# Mutating a nanobody against a bacterial TfoX N-terminal domain-containing protein

The target is a bacterial TfoX N-terminal domain-containing protein.

Target sequence: MSRQFADHICDVLSPLGPVTARAMFGGFGIYLDGLMFGLIAWDTLFLKADDGNRAMFEDAGAARFKPWEDRPMTMPYWEVPADVLEDGAQLCAWGRAAFDAALRTRKPKSKRTGKGRR

Starting nanobody, numbered sequentially: QVQLQESGGGLVMTGGSLRLSCAVSGRTFSIFAVAWFRQAPGKEREFVSGMSLVLGGTYSADSVKDRFTISRDKTKNTVYLQMNSLKPEDTAVYYCAAIEDPERPGPTQAGVYDYWGQGTQVTVSS

The two are predicted to dock like this:
């Protein structure tokens, strides 16, 4: 997994604010203001969607992130089309929509549940 | 809904090897990552090695990365920690832990893990 690709994405999305990438066991989460709104896996960028922005992915024929063949996908991330990825203004528009989706669906800080920590 | 059961601990001499197993049962479909932590007496629980069951990547702490390898067997819903070239400093209770939410920052932090096993003792003698 290329750190260079993650850094490039953060640079292109910098008009949104101080976007950062954080490593996560085989990929990168893309964050702004502590919220994850993008995912890089297998050198592919996925962006978060909810009801507010899902249509833009569906209209583009974009695939949902689906790491398993045999179980339901629980991650609301969709692949960014190549033409969007190659156009910084479009990528920022889609990134803004993804960040707004992350804001709308932000879970309350509930906890580190079910743990036997000391 | 998710249960973790460690096994494979024991007493081993310096330079020896052990393989720990973490059997995952229940709603295994919801698990994003599994990691091993360890805790020596009087010390804080520390990250050892982890992997994403979704993304397939692994990461190990610098102190063990040349000696320990994390892997899994999808058909048995089991994650393994192969520990080679063991040192007395590796003596600890080893725990497996799992998280469901990939958006949690800091997957090397014990506090982000939702489910924990009861632990298995590893003792490395001189």
């Amino acid at each position: 997994m290329s750190r260079q690709f993650a850094d490039h994405i953060c640079d292109v999305l910098s008009p949104l604010g101080p976007v950062t990438a954080r490593a996560m066991f085989g990929g990168f989460g893309i964050y702004l203001d502590g919220l994850m709104f993008g995912l890089i896996a297998w050198d592919t960028l996925f962006l978060k969607a909810d009801d507010g922005n899902r249509a833009m992915f569906e209209d583009a024929g974009a695939a949902r992130f689906k790491p398993w063949e045999d179980r339901p996908m629980t991650m609301p991330y969709w692949e960014v089309p190549a033409d969007v990825l190659e156009d910084g203004a479009q990528l920022c528009a889609w990134g803004r929509a993804a960040f707004d989706a992350a804001l709308r669906t932000r879970k309350p800080k509930s906890k580190r549940t079910g743990k036997g920590r000391r | 809904q998710v249960q973790l059961q460690e096994s494979g601990g024991g007493l081993v001499m310096t330079g020896g090897s052990l393989r720990l197993s973490c059997a995952v049962s229940g709603r295994t479909f919801s698990i994003f990552a599994v990691a091993w932590f360890r805790q020596a007496p009087g010390k804080e629980r520390e990250f050892v090695s982890g992997m994403s069951l979704v993304l397939g990547g692994t990461y190990s702490a610098d102190s063990v990365k040349d000696r320990f390898t994390i892997s899994r067997d999808k058909t048995k819903n089991t994650v393994y920690l192969q520990m080679n070239s063991l040192k007395p400093e590796d003596t600890a209770v080893y725990y497996c832990a799992a998280i469901e939410d990939p958006e949690r920052p800091g997957p090397t932090q014990a506090g982000v893990y939702d489910y924990w096993g009861q632990g298995t003792q590893v003792t490395v003698s001189s």

All structures and binding outcomes described here are computed predictions, not measurements.

## Step 1: I99Q

The bottom line on I99Q is improved predicted binding, and the variant becomes the baseline. Neither isoleucine nor glutamine at this CDR3 position keeps in contact with the target. Elsewhere, binder P105 comes to rest against target Y31, while binder G57 loses its backbone hydrogen bond to target F25. The effect may be indirect, through loop shape, but the contacts do not settle this.

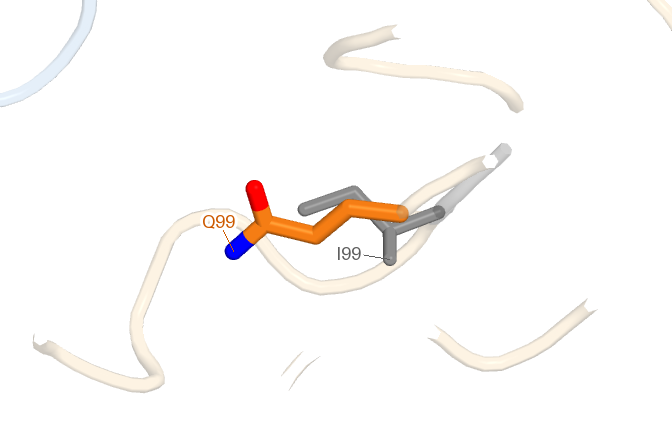
I99Q, with the old side chain gray and the new one orange; target residues, blue in close-ups, are too distant to be drawn here. The close-ups each come from a single predicted structure, whose polar contacts are dashed; a bond that most other predictions lack is treated as absent in the text.

## Step 2: F29Y, F32W, S52V, P107L

Assessed for binding, the F29Y/F32W/S52V/P107L variant is predicted to hold the target far less strongly than the baseline. Beforehand, F29 in CDR1 is peripheral, F32 lies against target M24, and both S52 in CDR2 and P107 in CDR3 meet target F25. The variant cannot be placed reliably. Larger side chains may crowd the M24–F25 patch, though no single mutation can be blamed.

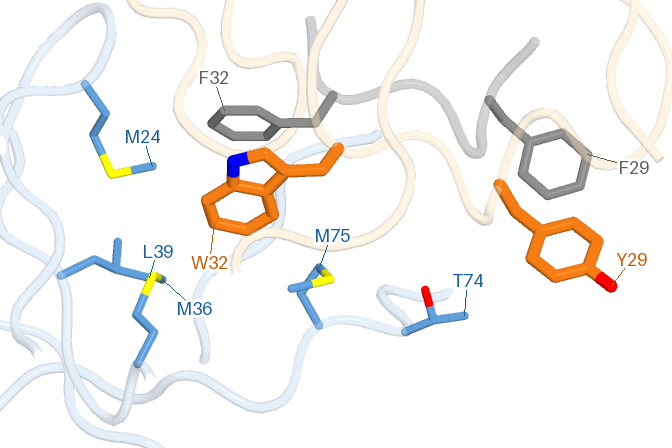
F32W and F29Y, with target M24, M36, L39, T74 and M75.

## Step 3: V54I

V54I is predicted to leave the nanobody about as able to bind as before, so the baseline keeps valine. This CDR2 residue sits against target F65 and P67. Isoleucine also reaches target W68 and M73, and binder L55 gains a backbone hydrogen bond to target W42. These additional contacts bring no evident benefit.

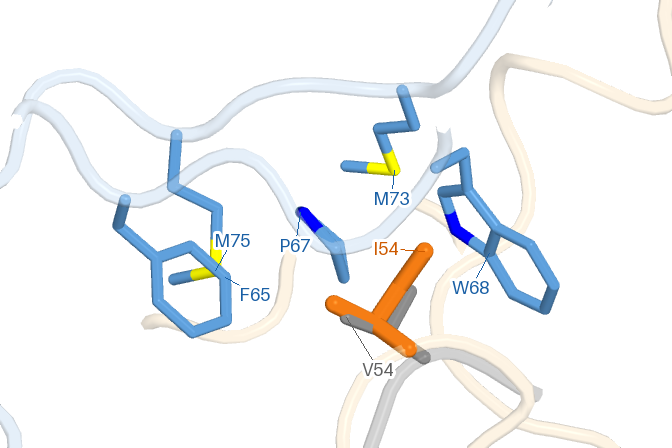
V54I, with target F65, P67, W68, M73 and M75.

## Step 4: F29L, G50L, S52K, G57S

I'd call F29L with G50L, S52K and G57S a heavy loser for predicted binding. In the baseline, F29 only grazes the target, while the three CDR2 residues lie beside target F25, with S52 in closest contact. No dependable binding mode emerges for the variant. Leucine and lysine plausibly take up room that the target's aromatic ring needs.

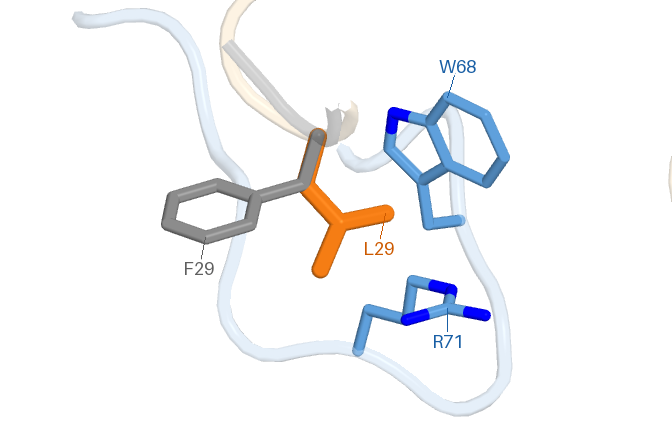
F29L, with the variant overlaid on the earlier design's pose, beside target W68 and R71.

## Step 5: L53F, Y59F, E103T, R104T

Once L53F, Y59F, E103T and R104T are introduced, the nanobody is modelled as a far weaker binder, with no trustworthy placement. Binder L53 and R104 make only glancing contacts in the baseline, and Y59 adjoins target F25. E103 in CDR3 does much more: it forms a salt bridge with target K48, hydrogen-bonds to Y77 and, through its backbone, to Y31, and lies against M36. Short, neutral threonine cannot preserve the salt bridge, making E103T the leading suspect, although it is not tested alone.

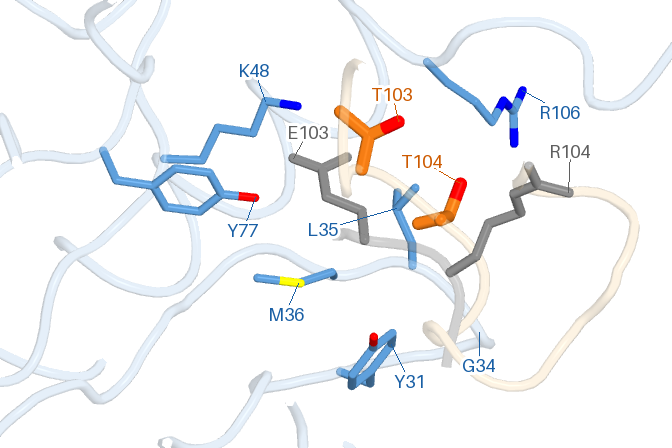
E103T and R104T, with target residues including Y31, M36, K48 and Y77.

## Step 6: L53W, L55F, P107E, Q109E

Together, L53W, L55F, P107E and Q109E are expected to disfavor complex formation. Binder position 53 stays marginal, and 109 stays out of contact. At 55 in CDR2, phenylalanine keeps target M24 and F65 and adds G27, but gives up F25, G26 and W42. Binder E107 gains hydrogen bonds to the backbone of target M24 and F25, while binder R72 approaches the like-charged target R71. Lost packing or repulsion could outweigh the new bonds.

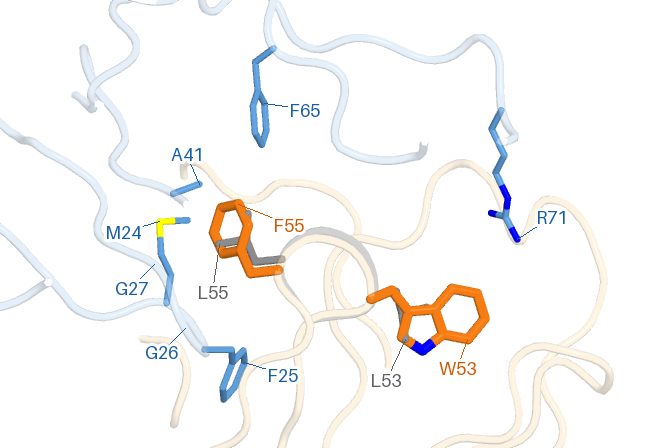
L55F and L53W, with target residues including M24, F25, G27, F65 and R71.

## Step 7: P107Q

For P107Q, the bottom line is better predicted binding, and it joins I99Q in the baseline. Proline simply rests on target F25. Glutamine retains that contact, extends to M24 and hydrogen-bonds to the F25 backbone, while binder L55 gains a backbone hydrogen bond to target W42. A flexible polar side chain seems to suit this spot because it can engage the main chain as well as the ring. Glutamate behaves similarly in step 6, where other mutations may mask a benefit.

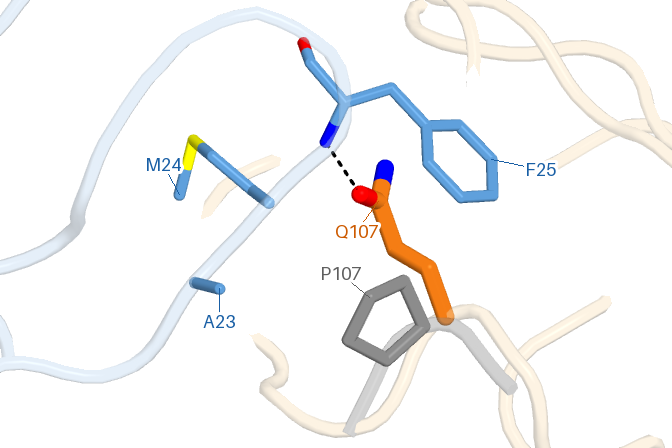
P107Q, with target A23, M24 and F25.

## Step 8: V54F

The V54F variant is computed to bind about as strongly as the baseline and is not retained. The ring keeps target P67, trades F65 for R71, M73 and M75, and comes with a backbone hydrogen bond to W68. Binder F29 also engages target R71 and M73. Position 54 apparently tolerates a larger hydrophobic group without rewarding size alone.

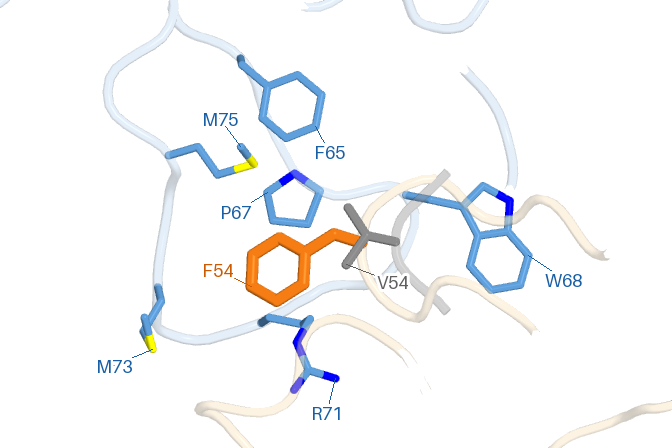
V54F, with target F65, P67, W68, R71, M73 and M75.

## Step 9: F29Y, V54I, L55F, P105S

F29Y, V54I, L55F and P105S are predicted to leave the nanobody far less able to bind. Yet binder Y29 and I54 both engage target W68, and F55 spreads over more surface. On the other side of the ledger, position 55 loses its hydrogen bond to target W42, and S105 in CDR3 replaces proline's packing against target R22 and Y31 with a hydrogen bond to R22. These changes may contribute, but do not readily explain so large a drop.

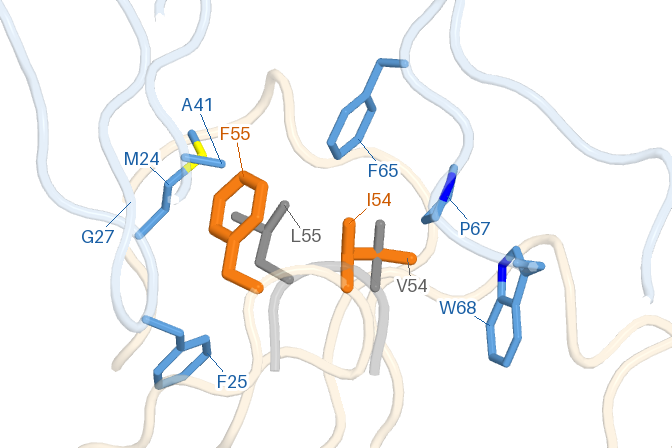
L55F and V54I, with target residues including M24, F25, F65, P67 and W68.

## Step 10: P102I

I'd call P102I a loser for predicted binding. Proline at this CDR3 position contacts target M75, whereas isoleucine also reaches M24, M36 and L39. Binder L55 additionally meets target F25. More hydrophobic contact is therefore no guarantee of improvement. Isoleucine may crowd the space near target M24, where binder F32 already sits, or the loop may miss proline's rigidity.

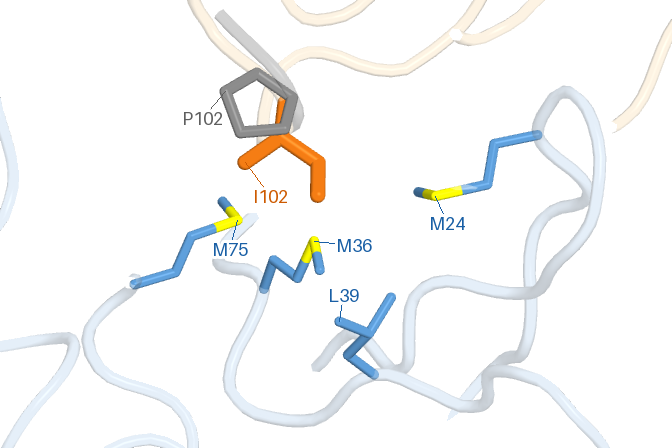
P102I, with target M24, M36, L39 and M75.

## Step 11: T28L, L53V, G57N, E103H

With T28L, L53V, G57N and E103H in place, the nanobody becomes a far weaker binder in the prediction, and its position is uncertain. The first three residues only brush the target in the baseline. Histidine at 103 removes the negative charge paired with target K48, which echoes step 5, although the accompanying mutations could also matter.

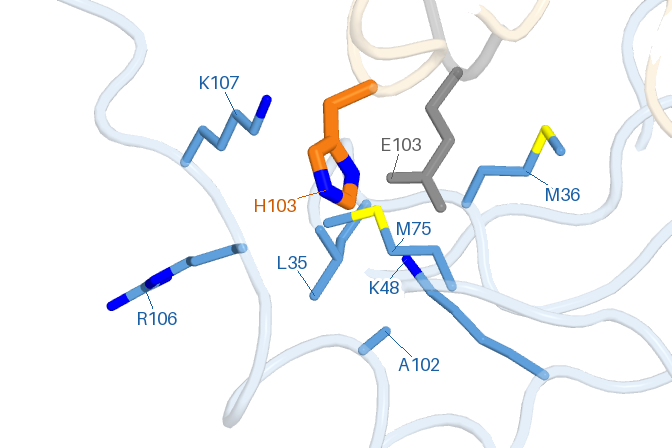
E103H, with target residues including L35, M36, K48 and M75.

## Step 12: F29Y, F32H, V54Q, P105K

The combination of F29Y, F32H, V54Q and P105K likely disfavors complex formation, as modelled. Binder Y29 meets target P72, and Q54 hydrogen-bonds to target W68 and T74 but leaves F65. Binder H32 loses the contact with target M24, while K105 brings a positive charge close to target R22. Repulsion and reduced hydrophobic packing are both plausible costs.

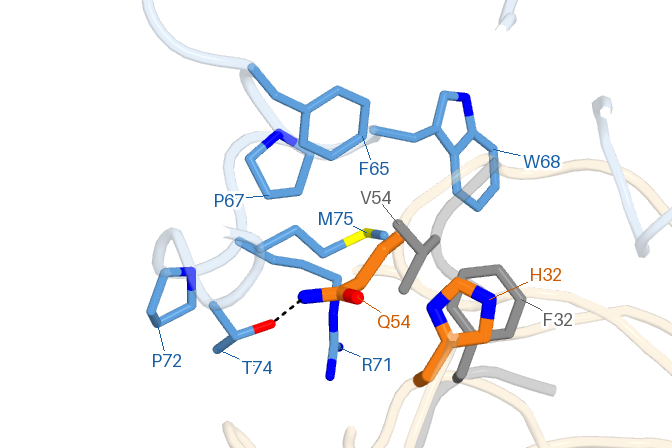
V54Q and F32H, with target residues including F65, P67, W68, T74 and M75.

## Step 13: G57A

The verdict on G57A is poorer predicted binding. Both glycine and alanine at this CDR2 position merely skim target F25 and G26, but nearby binder L55 loses its backbone hydrogen bond to target W42. Glycine may permit a backbone conformation or close approach that even a methyl group disturbs.

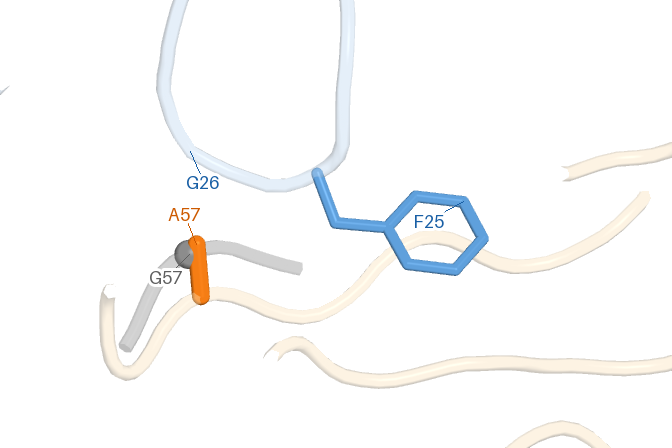
G57A, with target F25 and G26.

## Step 14: F29Y, G50N, L53I, P102A

The F29Y/G50N/L53I/P102A variant is computed to bind far less strongly than the baseline, and no reliable complex is obtained. Of the original residues, only P102 makes a firm contact, with target M75. Binder G50, however, borders target F25. As in step 4, enlarging it may obstruct that ring, an inference neither step isolates.

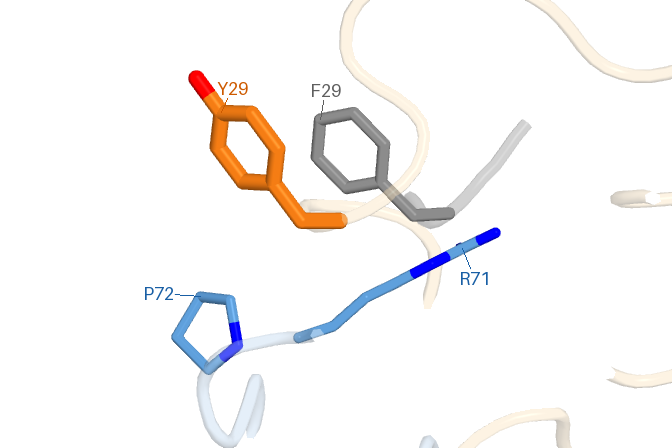
F29Y, with target R71 and P72.

## Step 15: F32G, V54I, E100V, P102I

F32G, V54I, E100V and P102I are predicted to leave the nanobody better able to bind, and all four enter the baseline. Binder G32 gives up target M24, position 100 remains out of contact, and I102 rests on target M75 as proline did. Binder I54 keeps target F65 and P67, adding R71 and a backbone hydrogen bond with W68. The backbones of binder F29 and L53 gain hydrogen bonds to target R71 and E69, respectively.

Alone, V54I is neutral and P102I unfavorable in the predictions, so context appears to matter. Removing the F32 ring may make room for I102 and let the target loop settle closer, but no one mutation can take the credit.

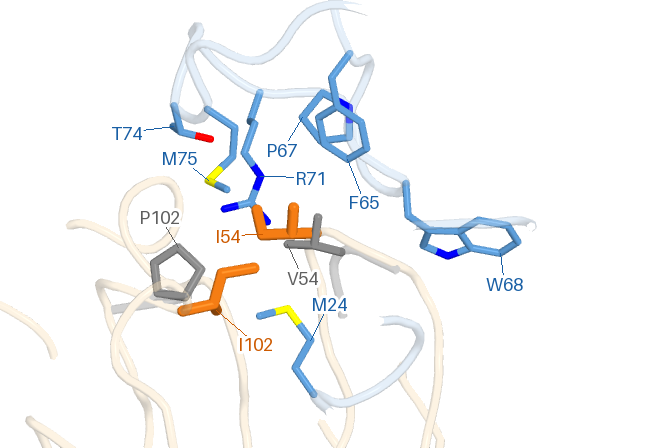
V54I and P102I, with target residues including F65, P67, W68, R71 and M75.

## What the target wants from a binder

The best design is that of step 15, carrying F32G, V54I, I99Q, E100V, P102I and P107Q. It is predicted to bind far better than the starting nanobody, with a confidently modelled interface.

Final sequence: QVQLQESGGGLVMTGGSLRLSCAVSGRTFSIGAVAWFRQAPGKEREFVSGMSLILGGTYSADSVKDRFTISRDKTKNTVYLQMNSLKPEDTAVYYCAAQVDIERPGQTQAGVYDYWGQGTQVTVSS

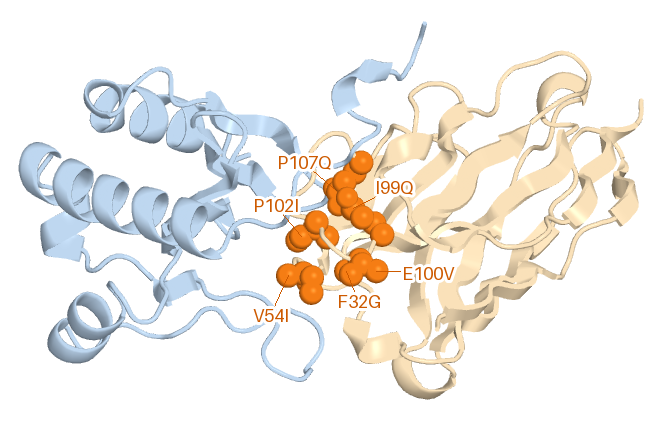
The final complex, with the target pale blue, the binder pale orange and side chains that differ from the start as orange spheres.

The predictions favor a binder that cradles target F25 with A33, F47, S52 and Y59, while glutamine at 107 hydrogen-bonds to its backbone. In CDR3, they favor keeping glutamate at 103 opposite target K48 and Y77, and proline at 105 against target R22 and Y31. In CDR2, hydrophobic residues at 54 and 55 cover target F65, P67 and M24, with some latitude in size at 54. The best design also holds the target's W68–R71 segment through backbone hydrogen bonds and a salt bridge from binder R72 to target E69.

The predictions argue against replacing binder G57 or introducing I102 alone. Less directly, since the evidence comes from combined mutations, they discourage bulk at 50 and 52, phenylalanine at 55, loss of the acid at 103 and positive charge at 105. Overall, they favor side chains that fit their neighbors over those that merely touch more of the target.